# Fitting a minibinder to a LytTR family regulator

A surface that mixes exposed hydrophobic side chains with positive charges poses a double problem: a binder must cover the greasy patches while leaving the charged groups either paired or in water. The target here, a LytTR family transcriptional regulator from Bacillota (possibly a single domain of it), presented such a surface to a helical minibinder of 89 residues.

Target sequence: MDVRIQFIEDDKLGDDIEITVRAAERNKRAKKLLAALSNHSNQLTLSQLFQEKYHLNASRIILIMRDGRYVTAKTAEGDYTIKDALARVEELLDPAWFVRISQSEIINLKYLKKWDFVGGGIIKVKMEHDIVSYASRRYAKKIHEMFLKRRAKR

Starting binder: MSEERSDLSLAERARAILAMLIAFDNGDDEEGFRLVRELGLEEYLREGKEIARRMGDPADWQWYFFLIAFSFLPLEEREAMIEEAARRN

Here is the predicted structure of the unmutated complex.
């Protein structure tokens, strides 16, 4: 099964790019290719975040990570890239559910599967859908603190 | 937390461990030790301390075990705990 790639110039598209996948049928390989292409097209601005037409809402986000100048929100169905700082995205999220595990990553406790304290100071976090991340001790300990009953001031 | 063959399910063990840890976190040592004796949690206490020792943090073992036990609760129970904590904060 071969994939042939053709570049076609079309002045009517302006700055847009159009990708057409042609196959005799919607087989497993074609579905994987379409999913990968859709994943790369899911770039959002902060103002577009959580709008219904983009099919992203907070309850579907498994993990959020800083990736250079961008933030990536991982879901079961694909990734979304947000052009903003992690701290700015964090401000829009419910802090009861979305907890920082390091300087660059936030997890949604709804999708937490397992903590794995590997030894040697390594804290592994296993999320639903085979997503794995690593926490720092300081941030992971703060998650426990969320559940303490009496706090004078935060 | 070990997935040992016992007469308690994983979720039942997690609930018992969390109840004990919450009692100690609240400073209610009498209730914490009562739960250890009544629910037979001595081996789990040793396990939690061993995990902390391996992480190089033997004195601060309770939060390691809390996170592990929390992650083994059924989702509905985890959600209830999170919602309660959010109301307090």

All structures and binding outcomes here were predictions, with no affinity experiments behind them.

In the starting model, binder helix 4 lay across target W115, F117 and the helix running from R137 to F147. Helix 5 reached toward target W97 and L109, while helix 1 met L148 and K149. Each round made one or two replacements in the current lead, initially the starting binder, and compared the result with it.

## 1. L75F/R88K

In binder helix 5, L75 rested against target K110, while R88 hydrogen-bonded to the backbone of F147 and L148 and touched K149. Computed binding went down sharply. No reliable pose emerged. Lysine keeps arginine's charge but not its broad hydrogen-bonding group, and phenylalanine is bulkier than leucine, so either replacement could have been responsible.

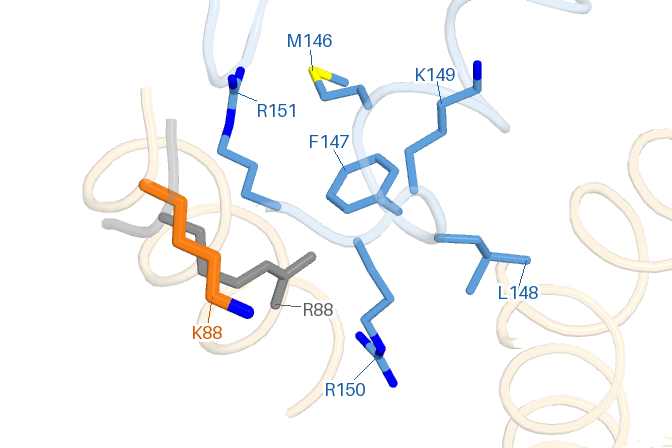
Binder R88K near target F147, L148 and K149, with the old side chain gray, the new one orange and target residues blue. These views use one predicted model apiece and draw its polar contacts as dashes; the discussion ignores those that don't recur across predictions.

## 2. F72Y/M81S

Binder F72, in helix 4, had no consistent target contact, and M81, in helix 5, lay against target F147. The variant was a much poorer predicted binder. Y72 only grazed target K114, S81 scarcely reached F147, and binder D25 lost its hydrogen bond to H144. Small, polar serine plausibly left the phenyl ring poorly covered, although F72Y may also have contributed.

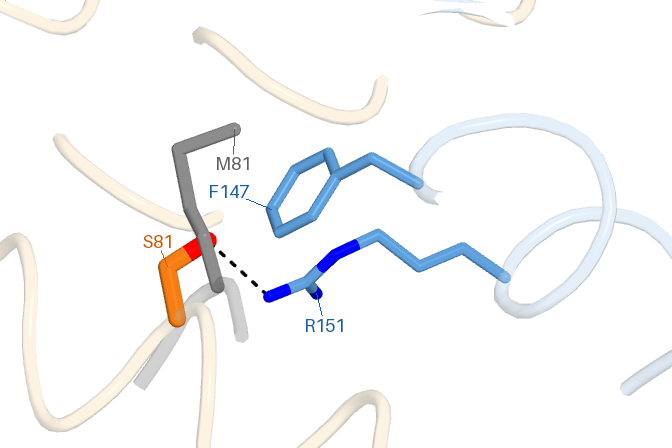
Binder M81S beside target F147 and R151.

## 3. F33N

Binder F33 sat in helix 2, with no lasting hold on the target. Predicted affinity fell steeply, and the variant could not be placed with confidence. Direct contacts did not explain this; the phenylalanine may have supported the binder's own fold.

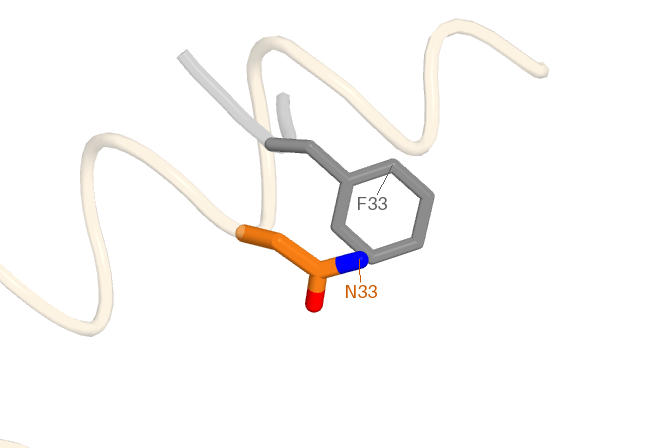
Binder F33N in an overlay of the two designs, with no target residue near enough to draw.

## 4. D57N/Y64P

Binder loop residue D57 formed a salt bridge with target R137, and Y64, in helix 4, leaned on F117. Computed binding was essentially unchanged, and the current lead stayed. N57 made no persistent contact, while P64 still met F117. The salt bridge may have been worth little because water competes for exposed charges. Proline was perhaps tolerated because it lay early in the helix, where its missing backbone NH matters less.

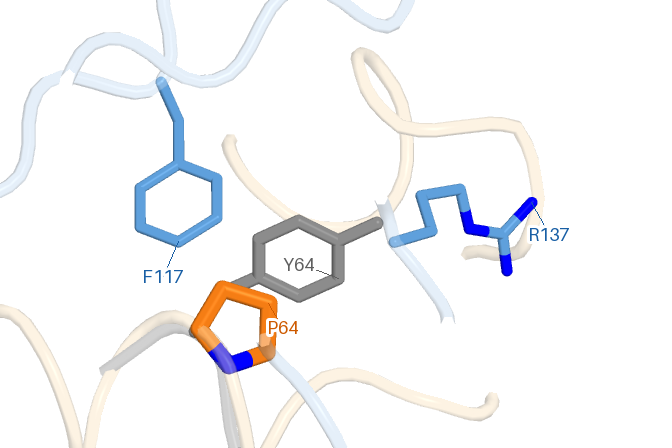
Binder Y64P with target F117 and R137.

## 5. W63Y

Binder W63, in helix 4, spanned target F117, R137, A140, K141 and H144. The variant was far inferior by the score. Y63 reached only K141 and H144, and binder R88 ended up near the like charge of target R151. Tyrosine's single ring probably could not fill the space that the larger indole covered.

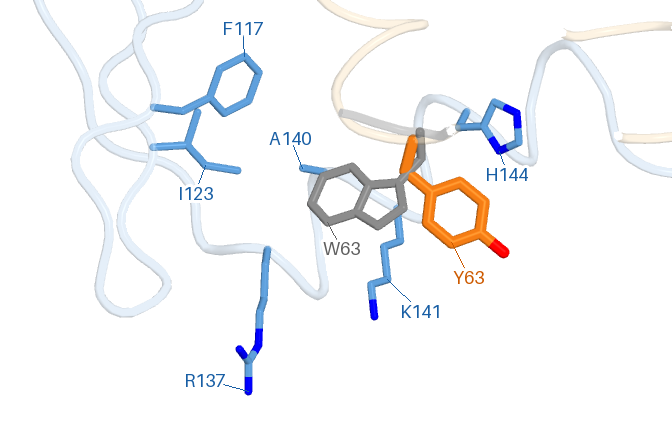
Binder W63Y among target F117, R137, A140, K141 and H144.

## 6. M81W

Binder M81 offered a flexible, nonpolar side chain to target F147. With tryptophan there, predicted affinity fell a long way. W81 touched both F147 and L148, but binder F70 left L112, W63 left F117, and D25 lost its bond to H144. The rigid ring seemed to buy a local contact by disturbing the fit elsewhere.

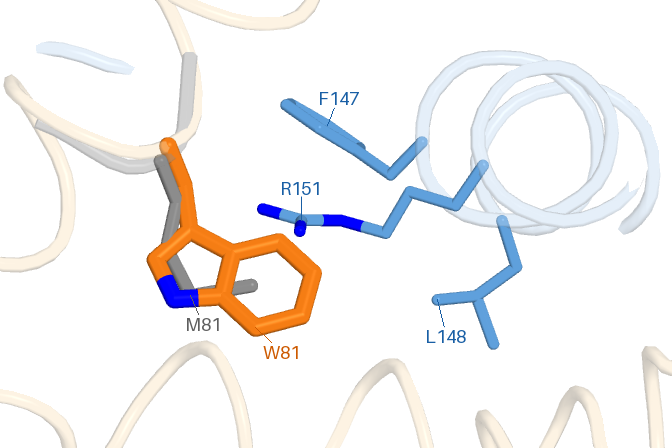
Binder M81W next to target F147 and L148.

## 7. I22D

Binder I22, in helix 1, had no regular partner on the target. Computed binding went up, and the variant became the current lead. D22 formed a salt bridge with target K149. A carboxylate likely suited this basic edge of the site better than a hydrocarbon with nothing on the target to cover.

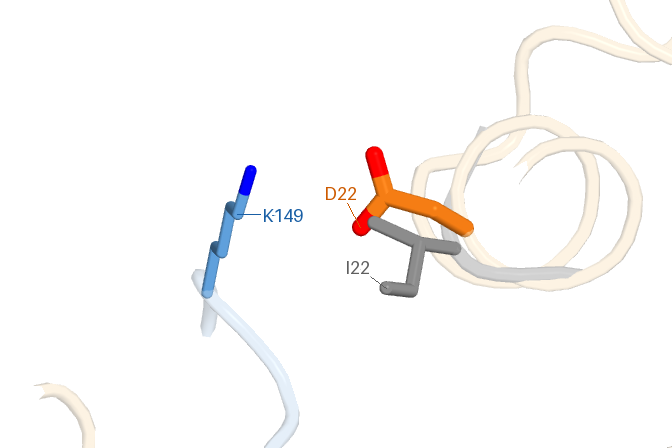
Binder I22D and target K149, with the two designs overlaid.

## 8. S71Y/I82Y

Binder S71, in helix 4, had adjoined target L112 in the starting model, and I82, in helix 5, nestled among A96, W97, L109 and F147. The pair gave a far poorer predicted binder, with no dependable pose. Crowding was a reasonable explanation, since both side chains grew, but their effects could not be separated.

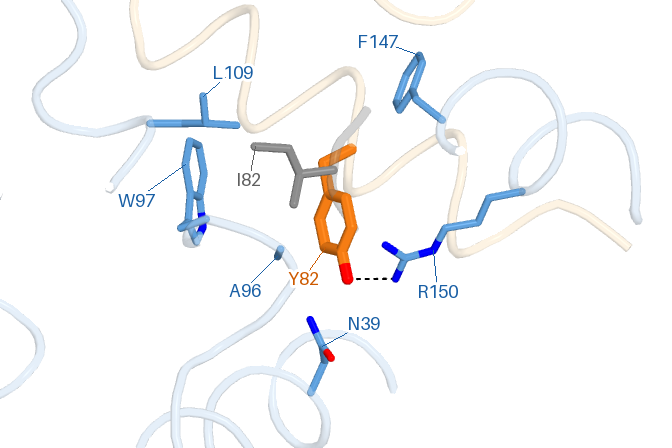
Binder I82Y amid target A96, W97, L109 and F147.

## 9. D25Q/S71K

Binder D25, in helix 1, hydrogen-bonded to target H144 and touched L148, while S71 lay by L112. Predicted affinity fell heavily, and the binder's placement became uncertain. Removing an acid and adding a lysine made the binder less negative, which may have suited this basic surface badly. Alternatively, position 71 may have lacked room for a long side chain.

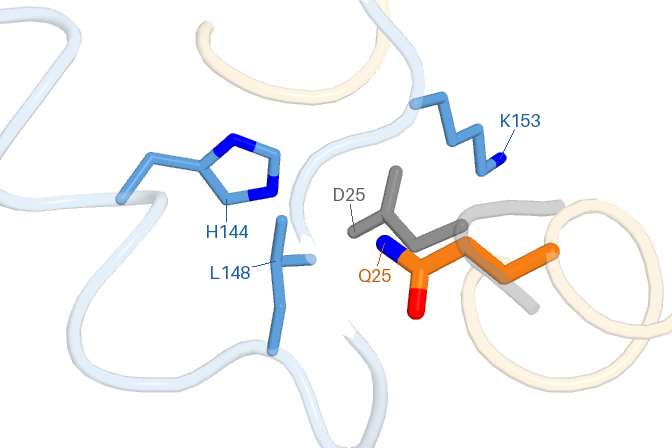
Binder D25Q near target H144, L148 and K153, with the two designs overlaid.

## 10. A19E/D25H

Both replacements lay in binder helix 1, where A19 had no steady target partner and D25 contacted H144 and L148. This variant was superior by the score and took over as the current lead, with I22D retained.

E19 found no fixed partner, and H25 lay against L148 without the bond to H144. Binder D22 traded its salt bridge for a hydrogen bond to the K149 backbone. Binder F66 gained target I143 and F70 gained L109, while L67 lost A140. The histidine ring may have settled well against leucine, with glutamate preserving the net negative charge, but neither was tested alone.

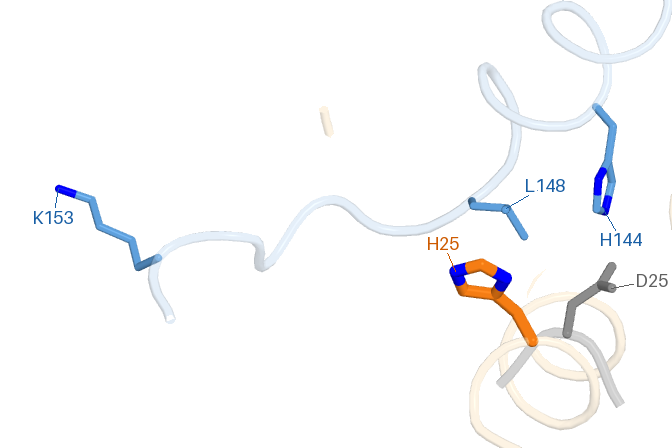
Binder D25H with target H144, L148 and K153.

## 11. L45A/W63Y

Binder L45, in helix 3, did not regularly touch the target, whereas W63 now contacted I123, R137, A140, K141 and H144. Computed binding went far down, and no convincing pose was found. W63Y had been costly by itself, and trimming L45 may additionally have loosened the binder's core.

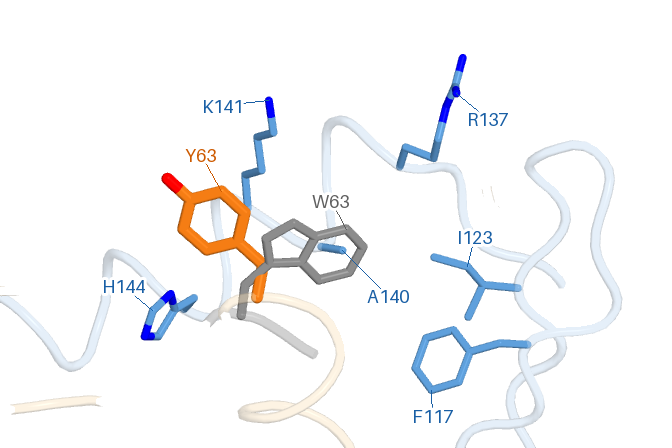
Binder W63Y near target I123, R137, A140, K141 and H144.

## 12. M55Q

Binder M55, in helix 3, rested on target F117. The replacement produced a much poorer predicted binder. Q55 hydrogen-bonded to target R137, but binder D22 lost its bond to K149 and N89 let go of R150. The new polar contact apparently did not repay the loss of a nonpolar neighbor for F117.

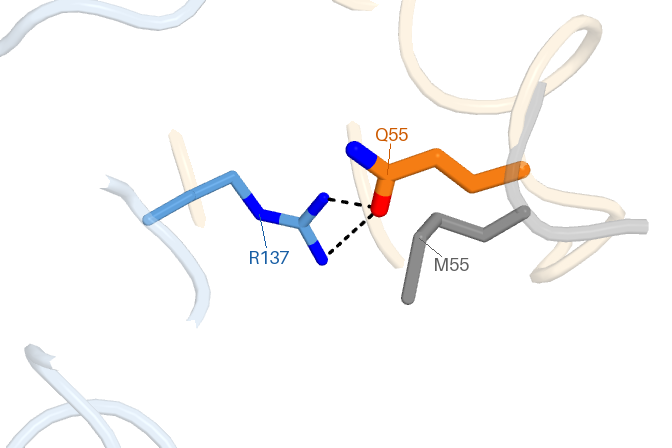
Binder M55Q and target R137, with the two designs overlaid.

## 13. S6K/W63Y

Binder S6 lay in a loop without a stable target contact, and W63 bridged target I123 and the helix carrying H144. The variant proved greatly inferior by the score. K6 found no partner, Y63 kept only K141 and H144, and the binder's links from D22 to K149 and from N89 to R150 disappeared. As in round 5, the smaller ring offered a sufficient explanation, though the added charge may have mattered too.

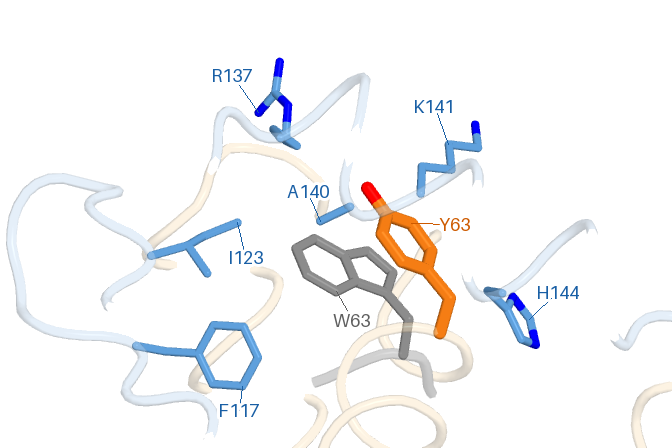
Binder W63Y shown against target I123, R137, A140, K141 and H144.

## 14. M55Q/W63Y

Binder M55 covered target F117, and W63 lay nearby against I123 and the helix from R137 to H144. Predicted affinity again fell sharply. Q55 touched F117, G119 and G121, hydrogen-bonded to the backbone of G121 and I122, and bonded to R137 through its own backbone. Y63 lost I123 and R137, and binder F70 lost L109. Those hydrogen bonds probably did little more than replace bonds to water, and they did not rescue two individually unfavorable replacements.

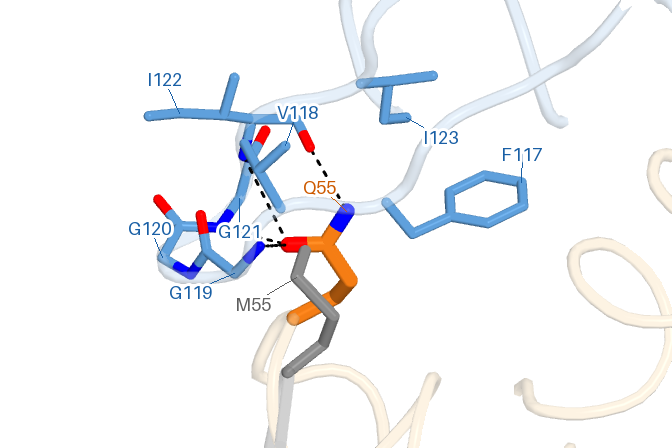
Binder M55Q alongside target F117, G119, G121 and I122.

## 15. W63Y/M81L

Binder W63 sat between target I123 and the helix bearing A140 and H144, while M81 contacted F147. Computed binding went down, though less severely than in the other W63Y rounds. Y63 retained A140, K141 and H144, L81 still met F147, and binder F66 lost I143. Leucine, close to methionine in size and character, may have been acceptable, but it was never tested separately.

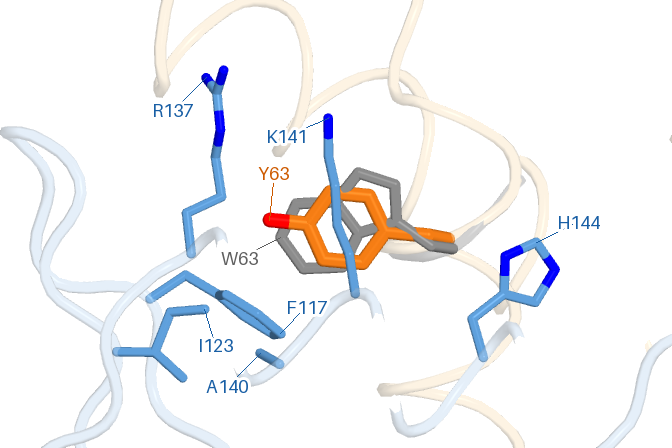
Binder W63Y with target I123, A140, K141 and H144 around it.

## What this target wants from a binder

The best design came from round 10. It carried A19E/I22D/D25H, all in helix 1, and was a far better predicted binder than the start, with a confidently modelled interface.

Final binder: MSEERSDLSLAERARAILEMLDAFHNGDDEEGFRLVRELGLEEYLREGKEIARRMGDPADWQWYFFLIAFSFLPLEEREAMIEEAARRN

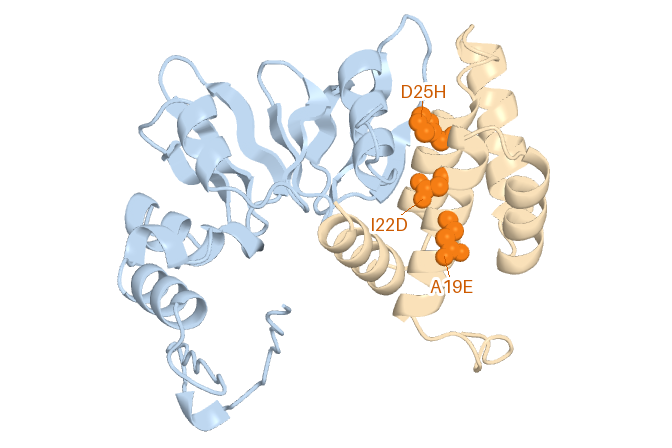
The whole final complex, with the target pale blue, the binder pale orange and side chains that differ from the start as orange spheres.

The predictions favored a closely fitted nonpolar center. Binder W63 needed its large ring, since every variant with tyrosine there did worse. Position 55 preferred methionine to glutamine beside target F117, which binder I51, Y64, L67 and I68 also covered. Target F147 was surrounded by binder L18, F66, F70, M81, I82 and A85, and position 81 appeared to want a medium-sized hydrophobic side chain. Several of these contacts were never tested by replacement.

At the rim, the predictions favored aspartate at binder position 22, near target K149, and the combination of E19 with H25. Binder R88 and N89 bonded to the target backbone nearby, while the salt bridge from D57 to R137 looked dispensable.

They argued against shrinking W63, putting serine or tryptophan at 81, or trading nonpolar cover for hydrogen bonds at 55. Larger side chains at 71, 75 and 82, and lysine at 88, were suspect, though tried only in pairs. Even away from the interface, the predictions favored keeping F33, which may have helped hold the binder in shape.